Side-chain recognition between a nanobody and a DUF6883 domain

The target was a DUF6883 domain-containing protein from Nostocales, possibly a single domain of it: MKLPNPECAIVEIDKIAGYCLNPEHPEGKHKARVFKSALDLDLDDAEELQAILLQAVVNYDAIPGKRNPYGQKYIIDFPLNRSDKQAIIQSVWIVLNNEGFPRLVTCYVI

The starting binder was a nanobody of 119 residues: QVKLQESGGGLVQPGESLTLSCAVSVRGFGDFPVGWYRQAPGKQREMVASIYFVHLTTYLDSVKGRFTVSRDNTKNTVKLQMNSLKPEDTAIYYCNAINLFTDPDYDYWGQGTQVTVSS

Computed backbone of the complex, before any changes:
């Protein structure tokens, strides 16, 4: 199934640059390393990854995760080809209780 | 291991202010949503305020305009500024953090801090 209002999805650039692609983040640095090795994506590519995730939420089906006090989680796995490299991206999204659109929680190469 | 420690509770007069603080002992703290909950005697625990990311805040309707939640990721703390306190704000206040990166989610609770507003 598709997420609700996927065209209204929000991917905050600070989440991408501050965590997912941040080689200095204490928890996210391993994710950043894998993005670089698997897809040649690094911090300078944060806006590109943001655009990729905004397309993915529109184009791929989601699997519902657990509900929590803040909202309903969803998982979208999608393939990404970049130059001559390919990987699968797992993206985690939440639809907050007071909203009707998805927000990116995190993403990483699997 | 994630630990939460509340502080700042106490006894105050109506109209006064208190600042509650929640110290969160986890690296990457800024990625965890944090909520303040309260439980009054004989009532169910209710979410009073929450902060997700740096700026996404929510408030219980009865505290909007009086309470402000904020976070300081350099000090791993979340604060609840409570202004214009009323007797009905009397409760034990708890902080809660949820690690959304796992499936299922893990949530973490503090032990609570008492806030008493004299009637």
């Amino acid at each position: 199934m598709k997420l609700p209002n996927p065209e209204c999805a929000i991917v905050e650039i600070d989440k991408i640059a501050g965590y997912c692609l941040n080689p200095e983040h204490p928890e996210g640095k391993h994710k950043a390393r894998v993005f670089k090795s698997a897809l040649d994506l690094d911090l300078d590519d944060a806006e590109e990854l943001q655009a990729i995730l905004l397309q993915a939420v529109v184009n791929y089906d989601a699997i519902p995760g657990k509900r929590n006090p803040y909202g309903q989680k969803y998982i979208i796995d999608f393939p990404l080809n970049r130059s001559d490299k390919q990987a699968i991206i797992q993206s985690v999204w939440i639809v907050l209780n007071n909203e009707g659109f998805p927000r990116l929680v995190t993403c990483y190469v699997i | 291991q994630v630990k939460l420690q509340e502080s700042g509770g106490g006894l105050v007069q109506p109209g006064e202010s208190l600042t509650l603080s929640c110290a969160v002992s986890v690296r990457g703290f800024g990625d965890f949503p944090v909520g303040w909950y309260r439980q009054a005697p004989g009532k169910q625990r209710e979410m009073v305020a929450s902060i997700y990311f740096v700026h996404l805040t929510t408030y219980l309707d009865s505290v909007k305009g009086r309470f402000t939640v904020s976070r300081d990721n350099t000090k791993n703390t979340v604060k609840l500024q409570m202004n214009s306190l009323k007797p009905e704000d009397t409760a034990i206040y708890y902080c809660n953090a949820i690690n959304l990166f796992t499936d299922p989610d893990y949530d973490y609770w503090g032990q609570g801090t008492q806030v008493t507003v004299s009637s």

Residues are numbered sequentially along each chain, without an antibody numbering scheme. The site on the target included a loop bearing P69 and Y70, flanked by the strand residues N68 and K73. Strands also supplied hydrophobic V92, I94, L96 and V105 and basic R103, another loop held N97, N98 and E99, and a helix contributed K15.

At the start, binder residues P33, M47, S50 and I98 gathered around target Y70, while binder T102 and D105 made polar contacts with target K73. All structures and binding effects here are computed estimates that only experiments could confirm. Each change is to the binder, and each trial was compared with the current lead, the best design up to that point.

Trial 1 made the CDR3 change F101P, and computed binding went down. The phenylalanine had rested against target Y19, whereas the proline variant could not be docked with confidence. Proline removes the aromatic surface and restricts the backbone, and either effect may have unsettled the loop. The starting design remained the current lead.

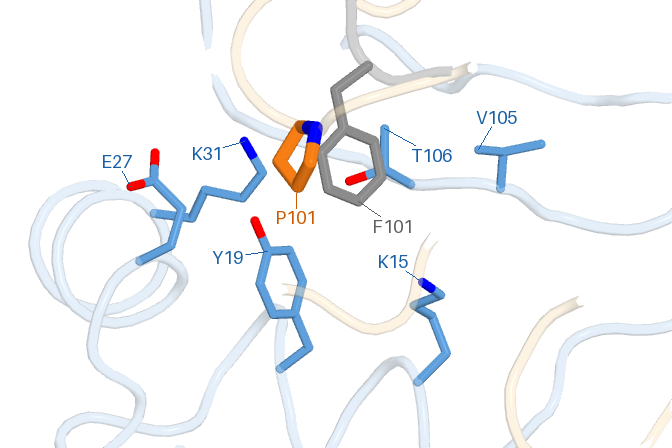
F101P is shown with target K15, Y19 and V105, with the old side chain in gray, the new one in orange and target residues in blue. In every panel, a dashed line is a polar contact in that particular model; the description keeps to bonds found in a majority of the models.

With V54T+D103E in trial 2, the modelled interface improved. Binder position 54, in CDR2, had no lasting target contact as either residue. In CDR3, D103 had only grazed target I75, but E103 formed a salt bridge with target K73. Glutamate's extra methylene plausibly brought the charge within reach, although neither change was tested alone. Both were carried forward.

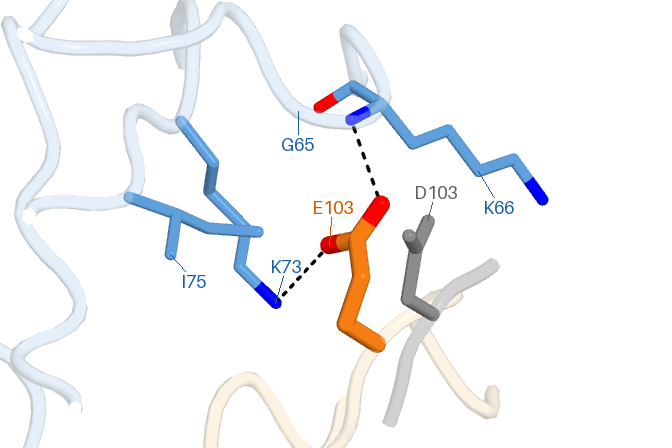
D103E is shown with target K66, K73 and I75.

Trial 3 tried V34L+T54V, which made the nanobody much less likely to bind, by the model. Binder V34, in CDR1, had only brushed target Y70, T54 had no stable contact, and the variant had no reliable pose. Such sparse contacts do not explain the loss. Leucine may have disturbed the nanobody's own packing, but its effect was not separated from the return to valine at 54.

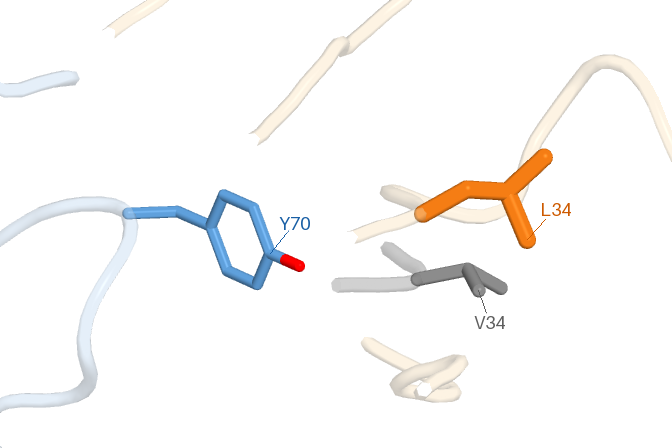
V34L is shown with target Y70.

The CDR3 change D105L, in trial 4, was expected to reduce affinity sharply. The aspartate had hydrogen-bonded to target N68 and lain against target K73 in a salt bridge. Leucine is similar in size but can make neither polar interaction, which probably explains why no convincing complex emerged.

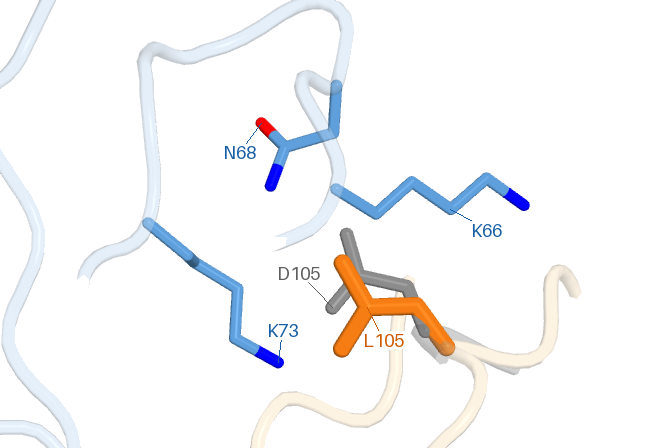
D105L, laid onto the earlier design's pose, is shown with target K66, N68 and K73.

Computed binding fell steeply in trial 5, with P33R in CDR1. The compact proline had sat against the ring of target Y70, and the arginine variant found no dependable placement. A long, charged side chain may have been hard to accommodate so close to that ring.

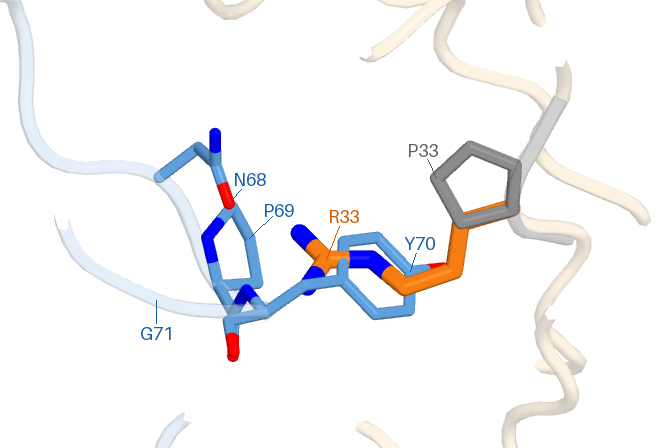
P33R, laid onto the earlier design's pose, is shown with target N68, P69 and Y70.

Trial 6 combined D31Y+D105R, and the modelled interface deteriorated badly. Binder D31, in CDR1, had no regular partner at this stage, while D105 had engaged target N68 and K73. The variant's pose was uncertain. Arginine would put a positive charge beside the target lysine, and the result agreed with trial 4, but the tyrosine could also have contributed.

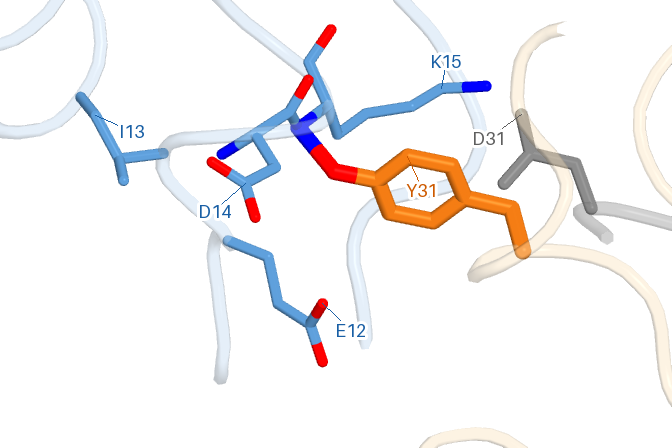
D31Y is shown with target E12, D14 and K15.

R27K+N96G, in trial 7, was expected to hurt binding severely. Neither R27 in the binder's CDR1 nor N96 in its CDR3 had held a steady target contact, yet the variant could not be placed reliably. The contacts offer no explanation. Glycine may have loosened the base of CDR3, though the pair leaves the cause open.

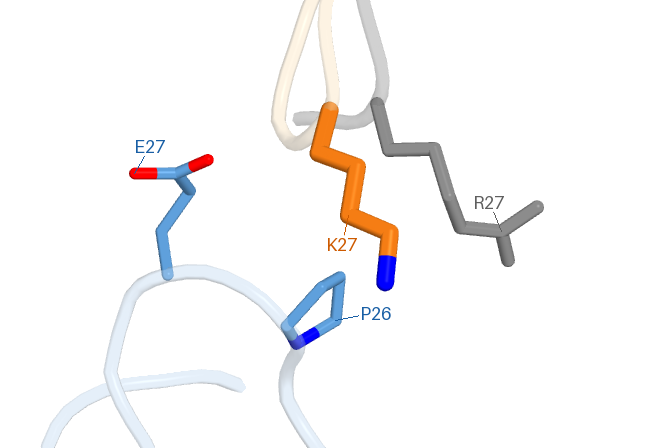
R27K, laid onto the earlier design's pose, is shown with target P26 and E27.

Trial 8 tested P33L, and the design became far less likely to bind, by the model. The proline's contact with target Y70 gave way to an uncertain pose. Since uncharged leucine fared much as arginine had, bulk or the loss of proline's rigidity seemed a likelier cause than charge.

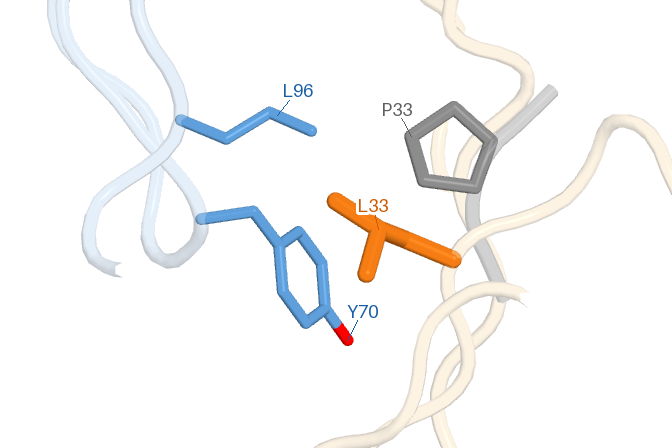
P33L is shown with target Y70 and L96.

In trial 9, P33A raised computed binding. Alanine still packed against target Y70, and the surrounding contacts shifted. Binder Y52 gained a hydrogen bond to target N98, and binder F53 and L100 settled against target L96. Binder L100 lost a backbone hydrogen bond to target K73, and binder F101 left target V105. Proline's rigidity thus appeared dispensable, and all the variants at 33 fitted a preference for a small side chain. This design became the current lead.

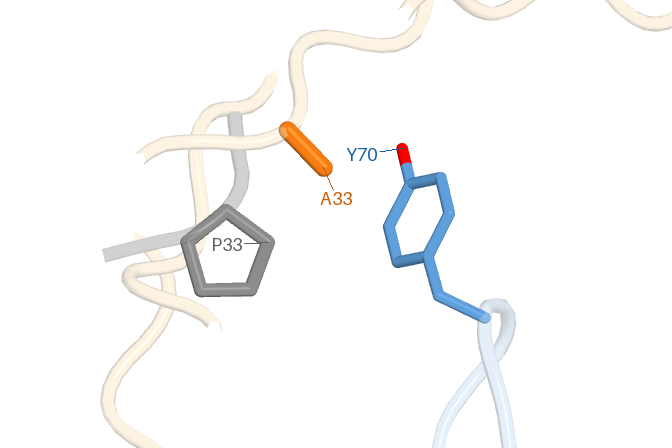
P33A is shown with target Y70.

Trial 10 introduced S50R+L100F, a pair expected to reduce affinity greatly. In CDR2, serine had touched target Y70, and arginine reached target P69 as well. In CDR3, leucine had spanned target Y70 and L96, whereas phenylalanine lay on I94 and L96. Binder F101 regained target V105, but binder Y52 lost its hydrogen bond to target N98. The larger side chains may have crowded the fit, although neither could be blamed individually.

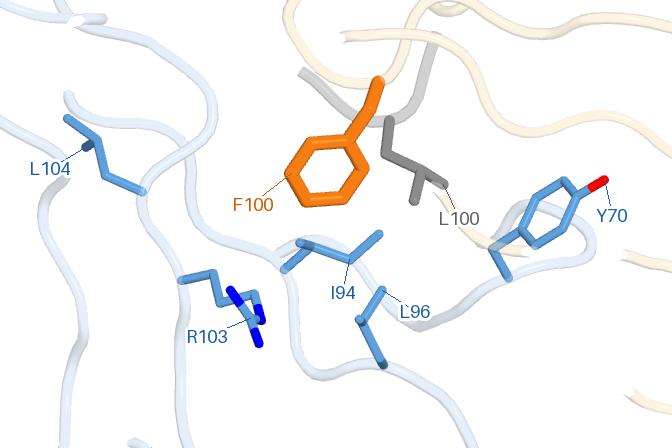
L100F is shown with target Y70, I94 and L96.

The modelled interface deteriorated with L100S in trial 11. Serine gave up the leucine's packing on target Y70 and L96 and only skimmed target K73 and V105. Binder M47 and F101 picked up target Y70 and V105, respectively, while the bond from binder Y52 to target N98 disappeared. A small polar group was probably a poor match for this hydrophobic patch.

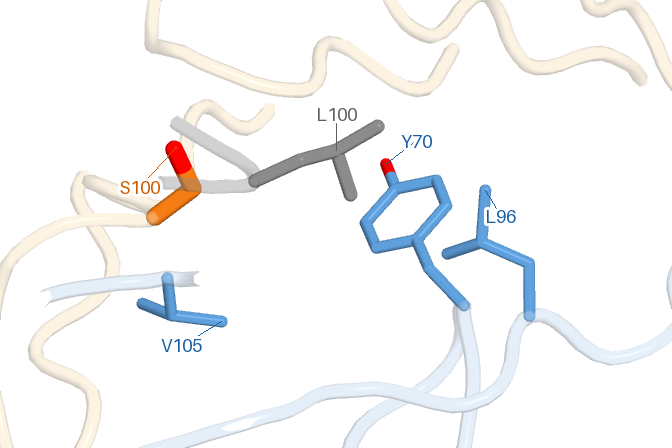
L100S is shown with target Y70, L96 and V105.

Trial 12 made the CDR3 change I98V, and computed binding went down. Both residues packed on target Y70, but valine offered less surface. Binder M47 again met Y70, and a salt bridge that the current lead had acquired between binder D31 and target K15 was lost. The shorter side chain may have filled the space beside the tyrosine less well.

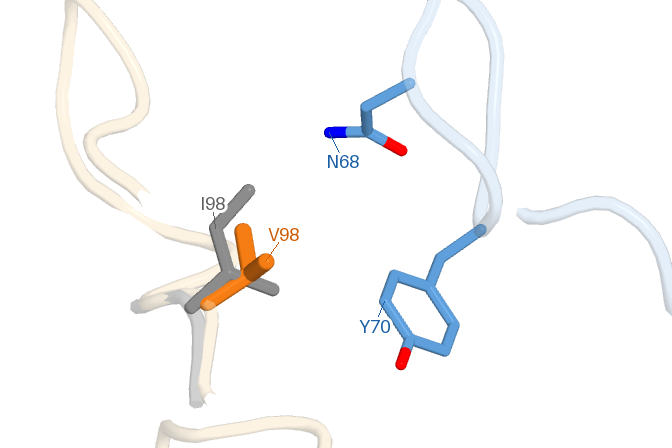
I98V is shown with target N68 and Y70.

D31N+Y52W, in trial 13, left the nanobody less likely to bind, by the model. Neutral asparagine lost the aspartate's salt bridge to target K15. Tryptophan kept the tyrosine's contact with target Y70 and a hydrogen bond to target N98, and also packed on N98. Binder F101 traded packing on target K15 for a backbone hydrogen bond to it, and reached target I94. Either the missing charge or the larger ring could have been responsible.

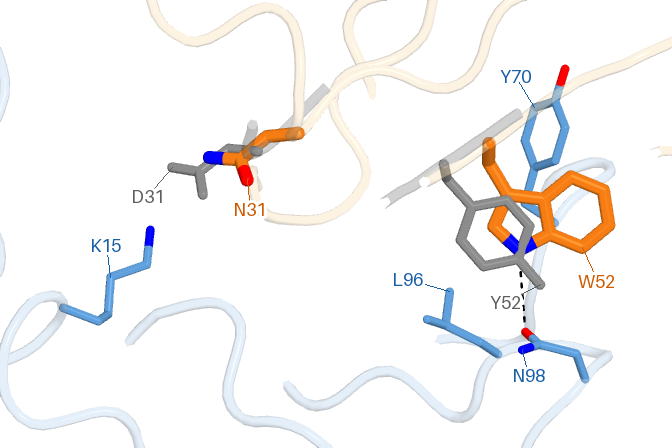
Y52W and D31N are shown with target K15, Y70, L96 and N98.

Trial 14 placed G35T in CDR1, and computed binding stayed about level. Glycine had hydrogen-bonded to target Y70 through its backbone, and threonine also bonded to Y70. Binder Y52 switched its hydrogen bond from target N98 to N97, while binder S50 and L100 lost their packing on target Y70 and L96, respectively. A small polar side chain seemed tolerable but brought no clear benefit, and the current lead kept its glycine.

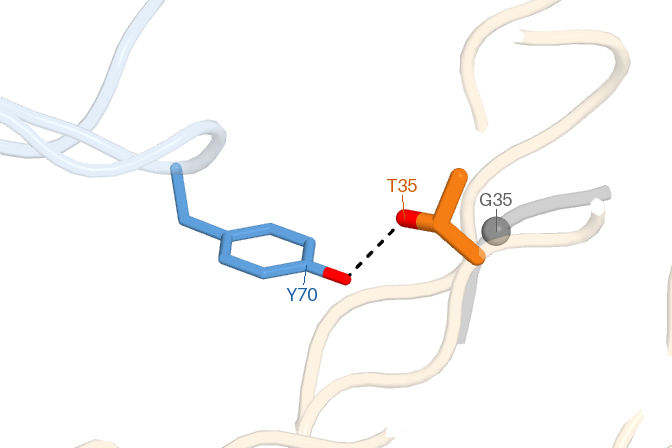
G35T is shown with target Y70.

With G35M in trial 15, computed binding dropped sharply. The glycine's backbone bond to target Y70 had required a close approach, and the methionine variant yielded no trustworthy pose. Its long side chain probably took up room that the tyrosine needed.

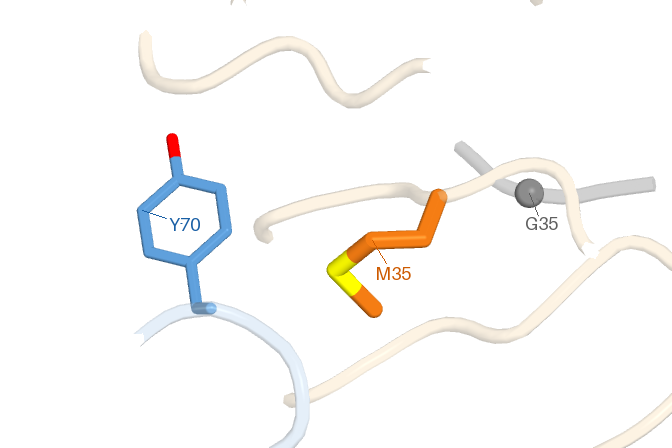
G35M is shown with target Y70.

Trial 16 tried I98F, which was expected to enhance affinity. Isoleucine had contacted target Y70 alone in the current lead, but phenylalanine lay across N68, P69 and Y70. Together with the valine result, this suggested that a broader nonpolar surface suited the position. The salt bridge from binder D31 to target K15 vanished here too, so its loss did not by itself dictate the outcome. I98F was carried forward.

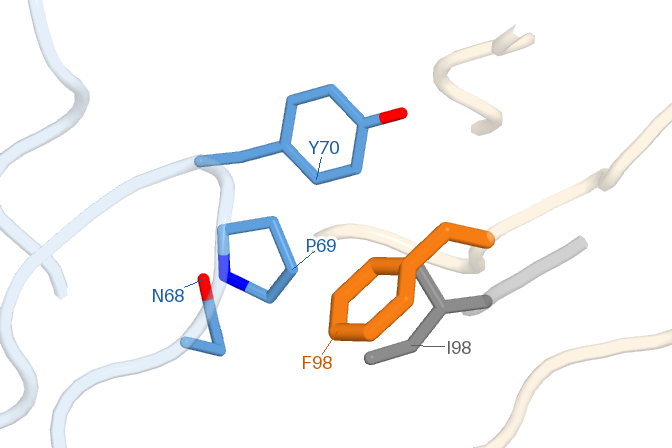
I98F is shown with target N68, P69 and Y70.

The CDR2 change L56G, in trial 17, improved the modelled interface. Leucine had made only glancing contact with target E99, and glycine made as little with target N98. Elsewhere, binder H55 gained a hydrogen bond to target E99 and binder D31 recovered its salt bridge to target K15, while binder Y52 left target Y70. The benefit was probably indirect, with less bulk or a freer backbone letting CDR2 settle against the polar loop. The change joined the current lead.

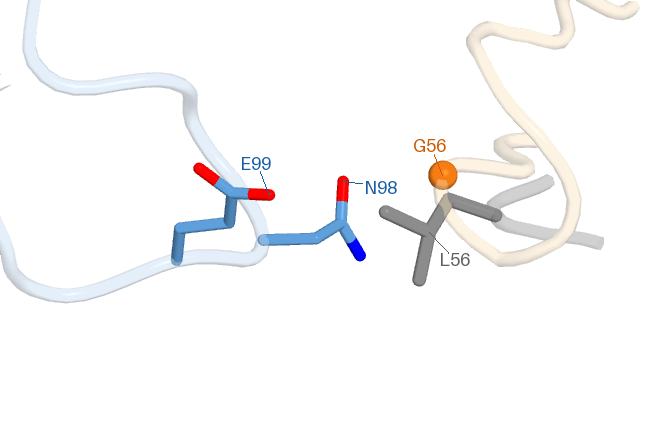
L56G is shown with target N98 and E99.

Trial 18 tested L100I, and computed binding went down. Isoleucine packed on target I94 in place of Y70 and L96. Binder H55, F98 and F101 also lost their contacts with target E99, P69 and R103, respectively. Because the two residues are isomers, shape was the likely cause, as branching nearer the backbone changes where the side chain can reach. Leucine was retained.

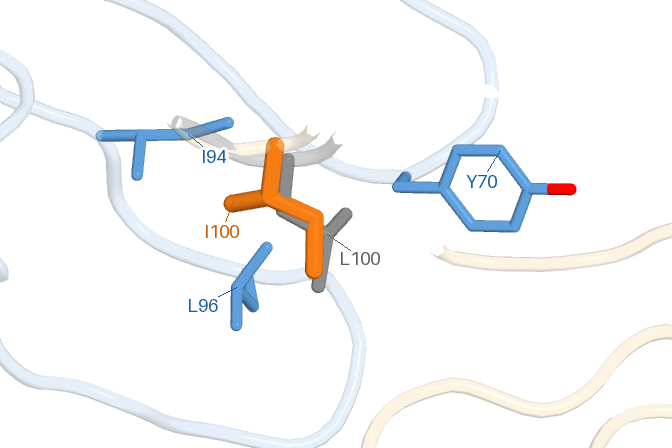
L100I is shown with target Y70, I94 and L96.

The best design overall came from trial 17 and carried P33A+V54T+L56G+I98F+D103E. It had a confidently modelled interface and was far more likely to bind than the starting nanobody, by the model.

Its sequence was: QVKLQESGGGLVQPGESLTLSCAVSVRGFGDFAVGWYRQAPGKQREMVASIYFTHGTTYLDSVKGRFTVSRDNTKNTVKLQMNSLKPEDTAIYYCNAFNLFTEPDYDYWGQGTQVTVSS

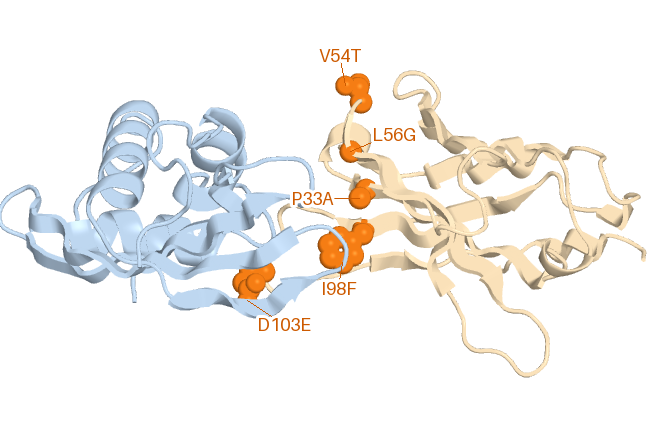
The whole final complex is shown with the target in pale blue, the binder in pale orange and the side chains that differ from the start as orange spheres.

The predictions favored a binder that fitted closely around target Y70. This meant small residues at binder 33 and 35, with alanine preferred at 33 and glycine or threonine tolerated at 35, and a broad aromatic ring at binder 98 to cover target N68 through Y70. At binder 100, leucine bridged target Y70 and L96 and did better than serine or isoleucine. Aromatic residues at binder 53 and 101 extended the packing over target L96, R103 and V105.

Around this core, the favored design met target lysines with acids. Binder D105 and E103 paired with target K73, which also bonded to the backbone of binder T102, and binder D31 made a less constant bridge to target K15. Binder Y52 and H55 hydrogen-bonded to target N98 and E99, with glycine preferred to leucine at binder 56. The predictions argued against bulk at binder 33 or 35, proline at 101 and removal of the acid at 105. They also called for caution with residues that made little or no target contact, since changing these could still upset the modelled complex.